Nanobody substitutions at a helix and loop surface of RecX

The site considered here on the regulatory protein RecX from Ligilactobacillus posed a problem of mixed chemistry. Leucines and tyrosines lay among small polar and acidic residues, so a binder had to cover greasy surface without stranding polar groups away from water. All binding outcomes below were predicted from computed structures of target and nanobody together, and neither was measured.

Target sequence: MGIMVKKITSIAAQKKPGRFNIFLDGQYAFPVSENVLIKYRLTKGMELTEDLITALKQADLQAKAYNKALDYLSYQLRTEKEISTYLKKLATPADDIADIIAKLHELNLLDDLAYAKSYVRTSANTTDKGPFVITQKLKQKGVSQALITEALTEFSLEQQVQNAVKIAQKFVAKNSSISFQALKTKLQQRLATKGFSSEVISLVMDELQLTKDEDQQAEALKKQAQKIWRRYQRFDEPERSFKLKQALYRKGFSLTEIESYLQELAE

Starting nanobody (VHH): QLQLVESGGGLVQAGGSMRLSCAASGFTNIFSAGWHRQAPGKQRELVAKIIGDVTEYDDSVKGRFTISRDNTKNTVYLQMNSLKVEDTAVYYCAAIDSSVFPNPLYWGQGTQVTVSS

Modelled complex:
């Protein structure tokens, strides 16, 4: 049984340059890009097997996907994972994605380390994020841990401490209504949530050297005591007073502070 | 701080040539750059772009326009040959600096190109 072939009878340019319509045996067959035309040296009179026709259609789809990846890169630096994810949304076959990624690397258009360094540098200079939060975002973008570790050298320990001190100063200024012990604990939790290490948090606490303001403590205790007292209105004395003392102690006020407040109320 | 400034526009006769320049003040590394144009009453359209060493052109200018860049001068060029009346538009430069995340696309203020018959 012989192999059926069809002859290219014309190659007609589409309205847009760089796209061509292939006619086989007098009938329209399929479109191709200029790159496919050149790569396969397509010309009038050339005979195509069914296998070659299939290969040409696949080559055109890959060329279109490659051009879409280039367009996607023209608007922003992208990680390899971002390009791969984009091409998957376009239903690009896995082998074609691998070929496109390899080509983009060859052209130096993909560089996850450069991406990560740019991200770290900008985050350190323009946000309140610490290294752990930065790491999580870069992992989301598909950057390997090894490259993240290298990129984080752009965010010096000195700058991490300076950034964290600014956060801490704002937090202290806004939190005058809690006990001093609660302030210190919540500040450390705040810095941890922002992604700073225990080493940086220690250095920040050492630099701030927070001290108790007794007038602030008394007012904070009063405000919290009034709220707790109302919550316990269903209890009778002496249980209500004991529960108030327990609650204030758990919030970080000392027994001396609590007893002083209760003494002032009896007077 | 990052700024694109176009120059080189003006009046030219049909069939003539003109070179546009885009100075990328404050950019460290131009990753991607392009030229767009907007004719009166029309939408802004891509004319040419360059990413790395890869160039792409709109079909209406292919073979007549050439985009290039000089990395040492942080400047992007558009050489326009065989100009047609239809090429009359405000031409805008756009570029990305690879050293700044999130790497937003920056735009210039535009330069007028007028092609007379």
């Amino acid at each position: 049984m012989g192999i059926m072939v069809k002859k290219i009878t014309s190659i007609a340019a589409q309205k847009k340059p760089g796209r061509f319509n292939i006619f086989l045996d007098g009938q329209y067959a399929f479109p191709v890009s200029e790159n496919v035309l050149i790569k396969y040296r397509l010309t009038k009179g050339m005979e195509l097997t069914e296998d070659l026709i299939t290969a040409l259609k696949q080559a055109d789809l890959q060329a279109k996907a490659y051009n879409k990846a280039l367009d996607y890169l023209s608007y922003q630096l992208r990680t390899e994972k971002e390009i791969s994810t984009y091409l998957k949304k376009l239903a690009t076959p896995a082998d074609d994605i691998a070929d496109i990624i390899a080509k983009l690397h060859e052209l130096n258009l993909l560089d996850d380390l450069a991406y990560a360094k740019s991200y770290v540098r900008t985050s350190a200079n323009t946000t309140d994020k610490g290294p752990f939060v930065i790491t999580q975002k870069l992992k989301q973008k598909g950057v390997s841990q090894a490259l993240i570790t290298e990129a984080l050298t752009e965010f010096s320990l000195e700058q991490q401490v300076q950034n964290a001190v600014k956060i801490a100063q704002k937090f202290v200024a806004k939190n005058s209504s809690i006990s001093f012990q609660a302030l210190k604990t919540k500040l450390q939790q705040r810095l941890a949530t922002k992604g700073f290490s225990s080493e940086v948090i220690s250095l920040v606490m050492d630099e701030l050297q927070l001290t108790k303001d007794e007038d602030q403590q008394a007012e904070a205790l009063k405000k919290q005591a009034q709220k707790i007292w109302r919550r316990y209105q269903r209890f009778d004395e002496p249980e209500r007073s004991f529960k108030l003392k327990q609650a204030l102690y758990r919030k970080g006020f000392s027994l001396t502070e609590i007893e002083s407040y209760l003494q002032e109320l009896a007077e | 701080q990052l700024q694109l400034v176009e120059s080189g526009g003006g009046l030219v006769q049909a069939g003539g040539s003109m070179r546009l320049s885009c100075a990328a003040s404050g950019f460290t590394n131009i990753f991607s750059a392009g030229w767009h144009r907007q004719a009166p009453g029309k939408q802004r359209e891509l004319v040419a772009k360059i990413i790395g060493d890869v160039t792409e052109y709109d079909d209406s200018v292919k073979g007549r326009f050439t985009i290039s860049r000089d990395n040492t001068k942080n400047t992007v060029y558009l050489q326009m040959n065989s100009l047609k009346v239809e090429d009359t538009a405000v031409y805008y430069c756009a570029a990305i600096d690879s050293s700044v995340f999130p790497n937003p696309l920056y735009w210039g203020q535009g330069t007028q190109v007028t092609v007379s018959s």

Residues were numbered sequentially along each chain, not by an antibody scheme. A script chose the substitutions, and each mutant was built on and compared with the current lead. The first lead was the starting nanobody, which could not be placed on RecX with confidence.

1. P102S, in the binder's CDR3, was predicted to weaken binding to the target. Neither the proline version nor the serine version had a reliable placement, so contacts could not explain the result. Proline restricts the backbone, and serine may have left the loop less ordered. The starting design remained the current lead.

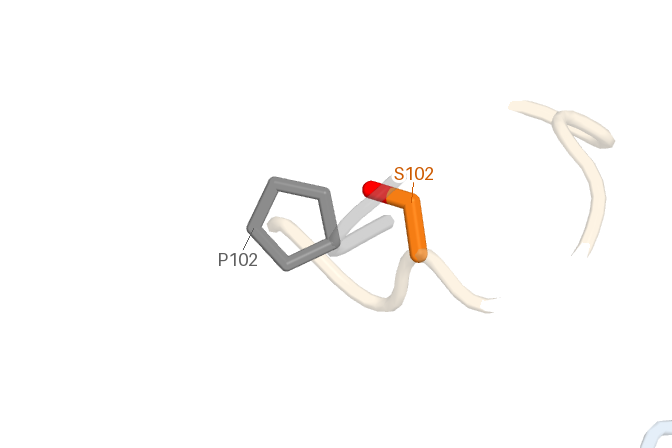
Binder substitution P102S, with the old side chain in gray and the new one in orange; target residues, blue in other close-ups, were too distant to draw. Dashes in these pictures mark polar contacts in a single prediction; some don't hold up in repeat predictions, and the text doesn't count them.

2. The next mutant carried V100I in CDR3, and it was modelled to bind about as tightly as the current lead. Isoleucine kept the branched, nonpolar character of valine and added a carbon. The position of the binder was uncertain with either residue, leaving no contacts to compare. V100 was retained.

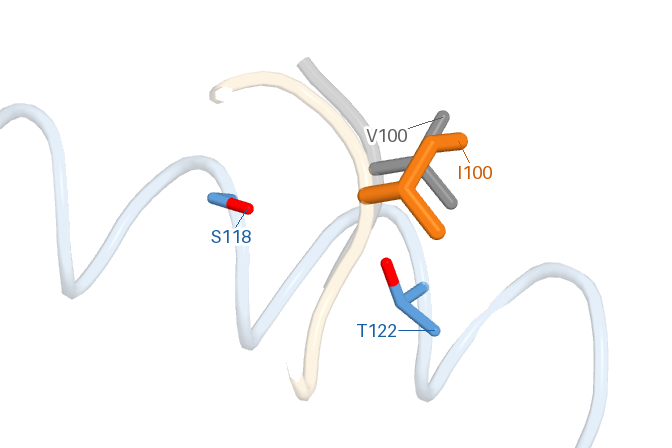
Binder substitution V100I beside target residues S118 and T122.

3. As a result of F101D in CDR3, predicted affinity decreased. An aromatic ring gave way to a short, negatively charged side chain, which is costly to remove from water. That cost may have mattered, but neither complex was defined well enough to show it. The substitution was dropped.

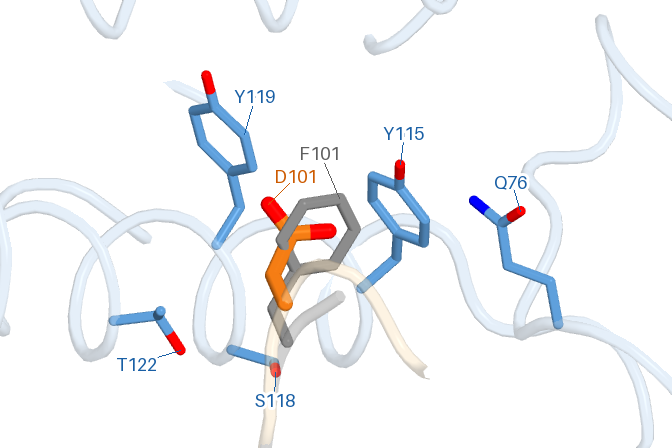
Binder substitution F101D with target residues Q76, Y115, S118, Y119 and T122.

4. I96V in CDR3 was a probable improvement in modelled binding. The I96 binder had lacked a settled position, whereas the mutant took one up, with V96 resting against target Y75. Valine is a carbon shorter than isoleucine and may have left room for the tyrosine ring while still offering it a nonpolar surface. This mutant became the current lead.

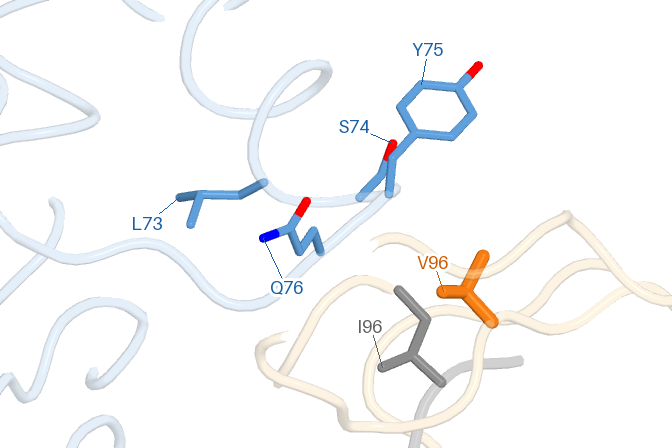
Binder substitution I96V with target residues L73, S74, Y75 and Q76.

5. I51N in CDR2 was predicted to weaken binding greatly. In the current lead, I51 lay against target S74; with asparagine there, the nanobody could no longer be placed reliably. Although serine is polar, this one belonged to a leucine-rich stretch of helix, where an amide would plausibly lose water without finding good hydrogen-bond partners. I51 stayed.

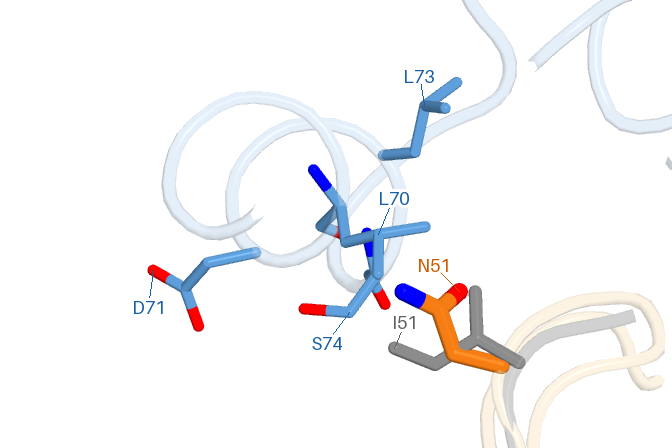
Binder substitution I51N with target residues L70, D71, L73 and S74.

6. The substitution under evaluation was V54I in CDR2, and it gave a tighter predicted binder than the current lead. V54 had only grazed target L70, L107 and L109, while I54 sat firmly against L70. The extra carbon probably closed a gap between nonpolar surfaces. The mutant, carrying V54I/I96V, became the current lead.

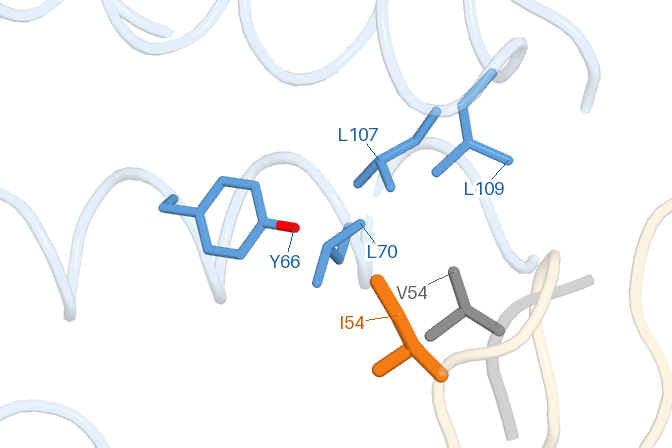
Binder substitution V54I with target residues Y66, L70, L107 and L109.

7. With F31L in CDR1, computed affinity fell sharply. The binder's F31 ring had nestled among target L73, L77 and L109, and the leucine mutant had no dependable binding geometry. Since leucine is also hydrophobic, greasiness alone seemed insufficient. The longer, flatter ring was probably needed to span the leucine cluster, and F31 was kept.

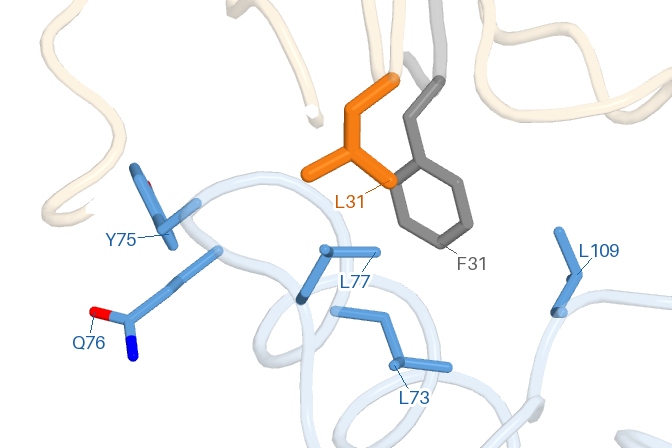
Binder substitution F31L with target residues L73, Y75, Q76, L77 and L109.

8. N103L in CDR3 was a probable impairment of predicted binding, and a large one. N103 had leaned on target L77, and the mutant lost any clear placement. A leucine facing a leucine might have looked favorable, so the contact did not explain the loss. Asparagine adopts turn conformations that suit leucine poorly and may have helped shape the loop. The current lead was unchanged.

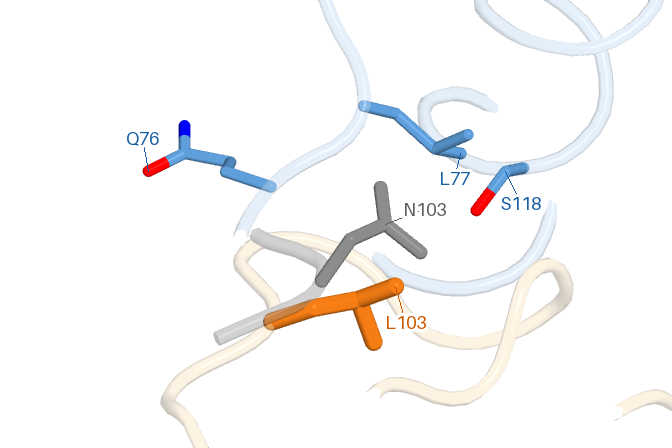
Binder substitution N103L with target residues Q76, L77 and S118.

9. I51M/P102S, in CDR2 and CDR3 respectively, weakened modelled binding severely. In the current lead, I51 contacted target L73 and L109, and the backbone of P102 formed a hydrogen bond with target Q76. The double mutant could not be positioned with any assurance. Flexible methionine may have fitted the leucines less well, and serine may have loosened the loop. P102S had already fared worse alone in an earlier background, but the blame here could not be divided. Neither substitution was carried forward.

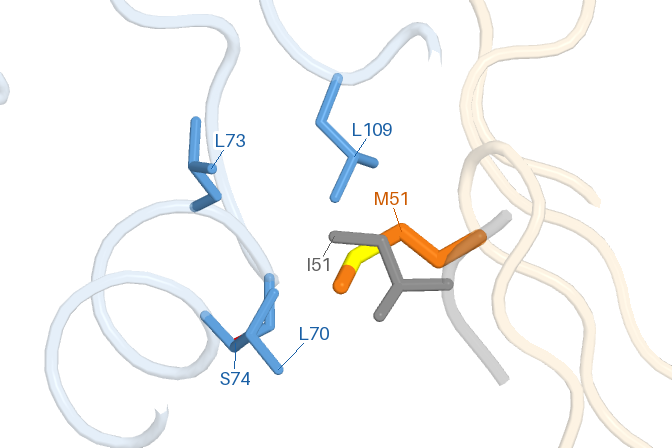
Binder substitution I51M with target residues L70, L73, S74 and L109.

10. The mutant examined was S98G/F101H, both in CDR3, and it was predicted to bind far more tightly than the current lead. S98 had brushed target L77 and S118, and G98 brushed only L77. F101 had pressed against target Y115, Y119 and T122, with a hydrogen bond from its backbone to T122, whereas H101 scarcely reached T122. The gains appeared elsewhere: binder F31 now met target Q76, and binder V100 met target L77 and Y115. The flexibility of glycine, the smaller ring of histidine, or both may have let the loop settle differently, though neither substitution was tested alone. Both were carried into the new lead.

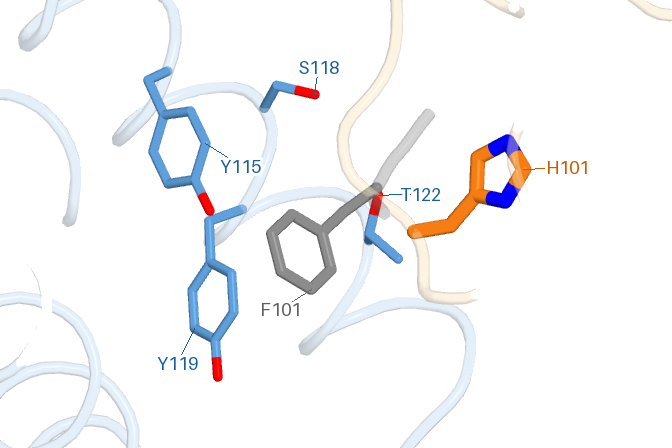
Binder substitution F101H with target residues Y115, S118, Y119 and T122.

11. After V100W in CDR3, expected affinity held about level. V100 had fitted against target L77, Y115, S118 and Y119, with its backbone hydrogen-bonded to S118 and T122. Tryptophan preserved those bonds, exchanged the packing against L77 for packing against T122, and added a hydrogen bond to Y115. Elsewhere, binder K62 formed a salt bridge with target E34, while binder F31 lost its contact with Q76. Gains and losses apparently cancelled, and the current lead kept valine.

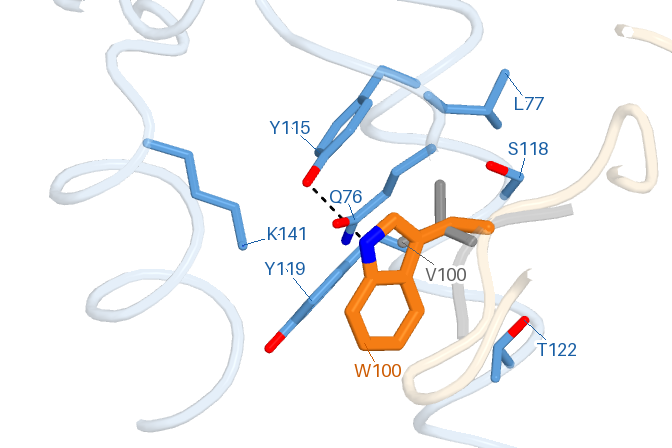
Binder substitution V100W with target residues including L77, Y115, S118, Y119 and T122.

12. S32H in CDR1 was a probable major setback for computed binding. The binder's S32 had sat close against target S74 and hydrogen-bonded to its backbone. With histidine, no trustworthy arrangement of the complex emerged. An imidazole ring was probably too bulky for so close an approach to the helix, and S32 was retained.

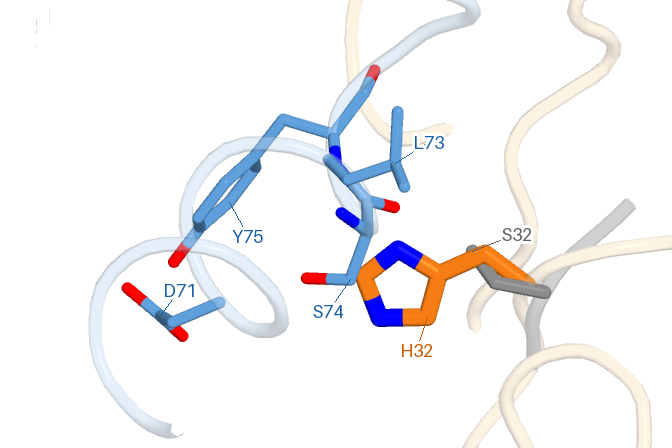
Binder substitution S32H with target residues D71, L73, S74 and Y75.

13. V100R/P104L, both in CDR3, was predicted to weaken binding by a wide margin. R100 kept the hydrogen bond from its backbone to target S118, but lost the one to T122 and all of valine's packing. P104 had rested on target Q76, whereas L104 made no lasting contact. Binder F31 also parted from Q76, and a new hydrogen bond from the backbone of binder S99 to S118 evidently did not compensate. A charge may have suited the leucine and tyrosine surface poorly, or losing proline may have reshaped the loop; the effects were not separated. Both substitutions were discarded.

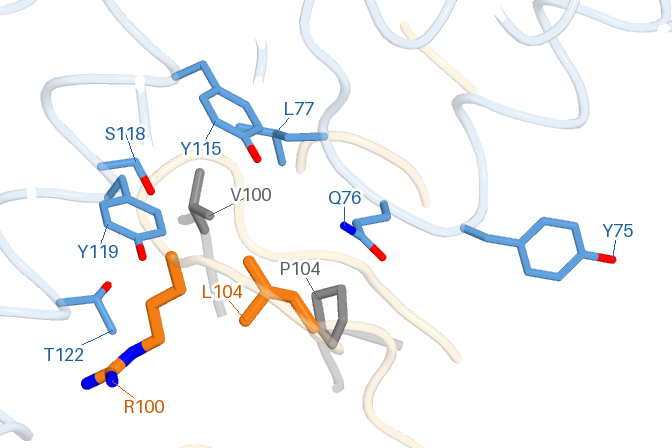
Binder substitutions V100R/P104L with target residues including Q76, L77, Y115, S118, Y119 and T122.

14. The substitution tested was S32T in CDR1, and the result was a far looser predicted binder than the current lead. Where serine had hydrogen-bonded to the backbone of target S74, threonine left the whole placement in doubt. It still offered a hydroxyl, so the added methyl branch was the likely problem. Together with S32H, this suggested very little spare room at this position. The current lead stood.

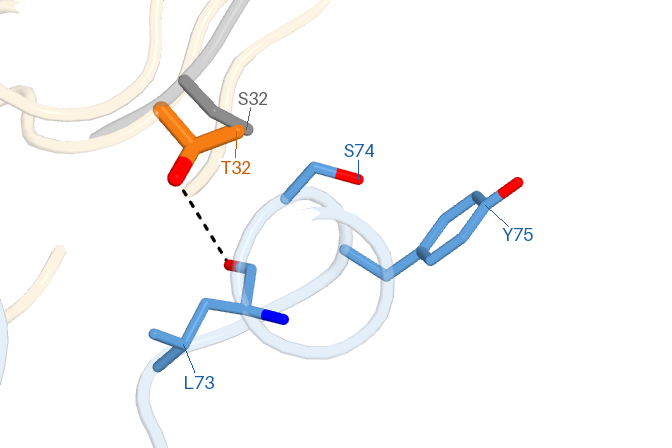
Binder substitution S32T with target residues L73, S74 and Y75.

The best design overall was mutant 10, which carried V54I/I96V/S98G/F101H. It was predicted to bind far better than the starting nanobody, and its interface was modelled with confidence.

Final sequence: QLQLVESGGGLVQAGGSMRLSCAASGFTNIFSAGWHRQAPGKQRELVAKIIGDITEYDDSVKGRFTISRDNTKNTVYLQMNSLKVEDTAVYYCAAVDGSVHPNPLYWGQGTQVTVSS

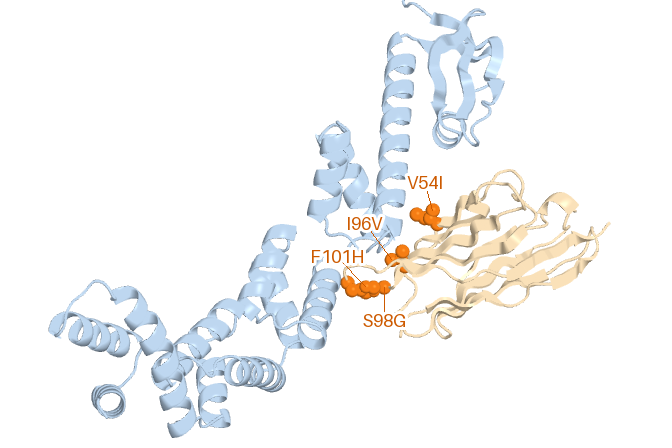
The whole final complex, with RecX in pale blue, the nanobody in pale orange and the side chains that differ from the start as orange spheres.

The predictions favored a binder that covered the target's leucines with closely fitted nonpolar side chains. These were an aromatic ring at binder position 31 against L73, Q76, L77 and L109, isoleucine at 51 against L73, S74 and L109, and isoleucine at 54 against L70. Beside target Y75, the smaller valine was preferred at 96. Polar groups were met by a small serine at binder position 32, bonded to the backbone of target S74, and by binder K49, in a salt bridge with target D71. K49 was never varied, nor was framework residue D59, which touched target P17, so their importance remained untested.

In CDR3, the predictions favored a hydrophobic residue at 100 against target Y115 and Y119, with its backbone bonded to S118 and T122. Valine sufficed, and larger hydrophobic residues brought no clear gain. The preferred loop had G98 and H101 as a pair and retained P102, N103 and P104. The changes to avoid, by these predictions, were leucine in place of the ring at 31, added bulk at 32, an amide at 51, aspartate at 101, serine at 102, leucine at 103, and the combinations I51M/P102S and V100R/P104L.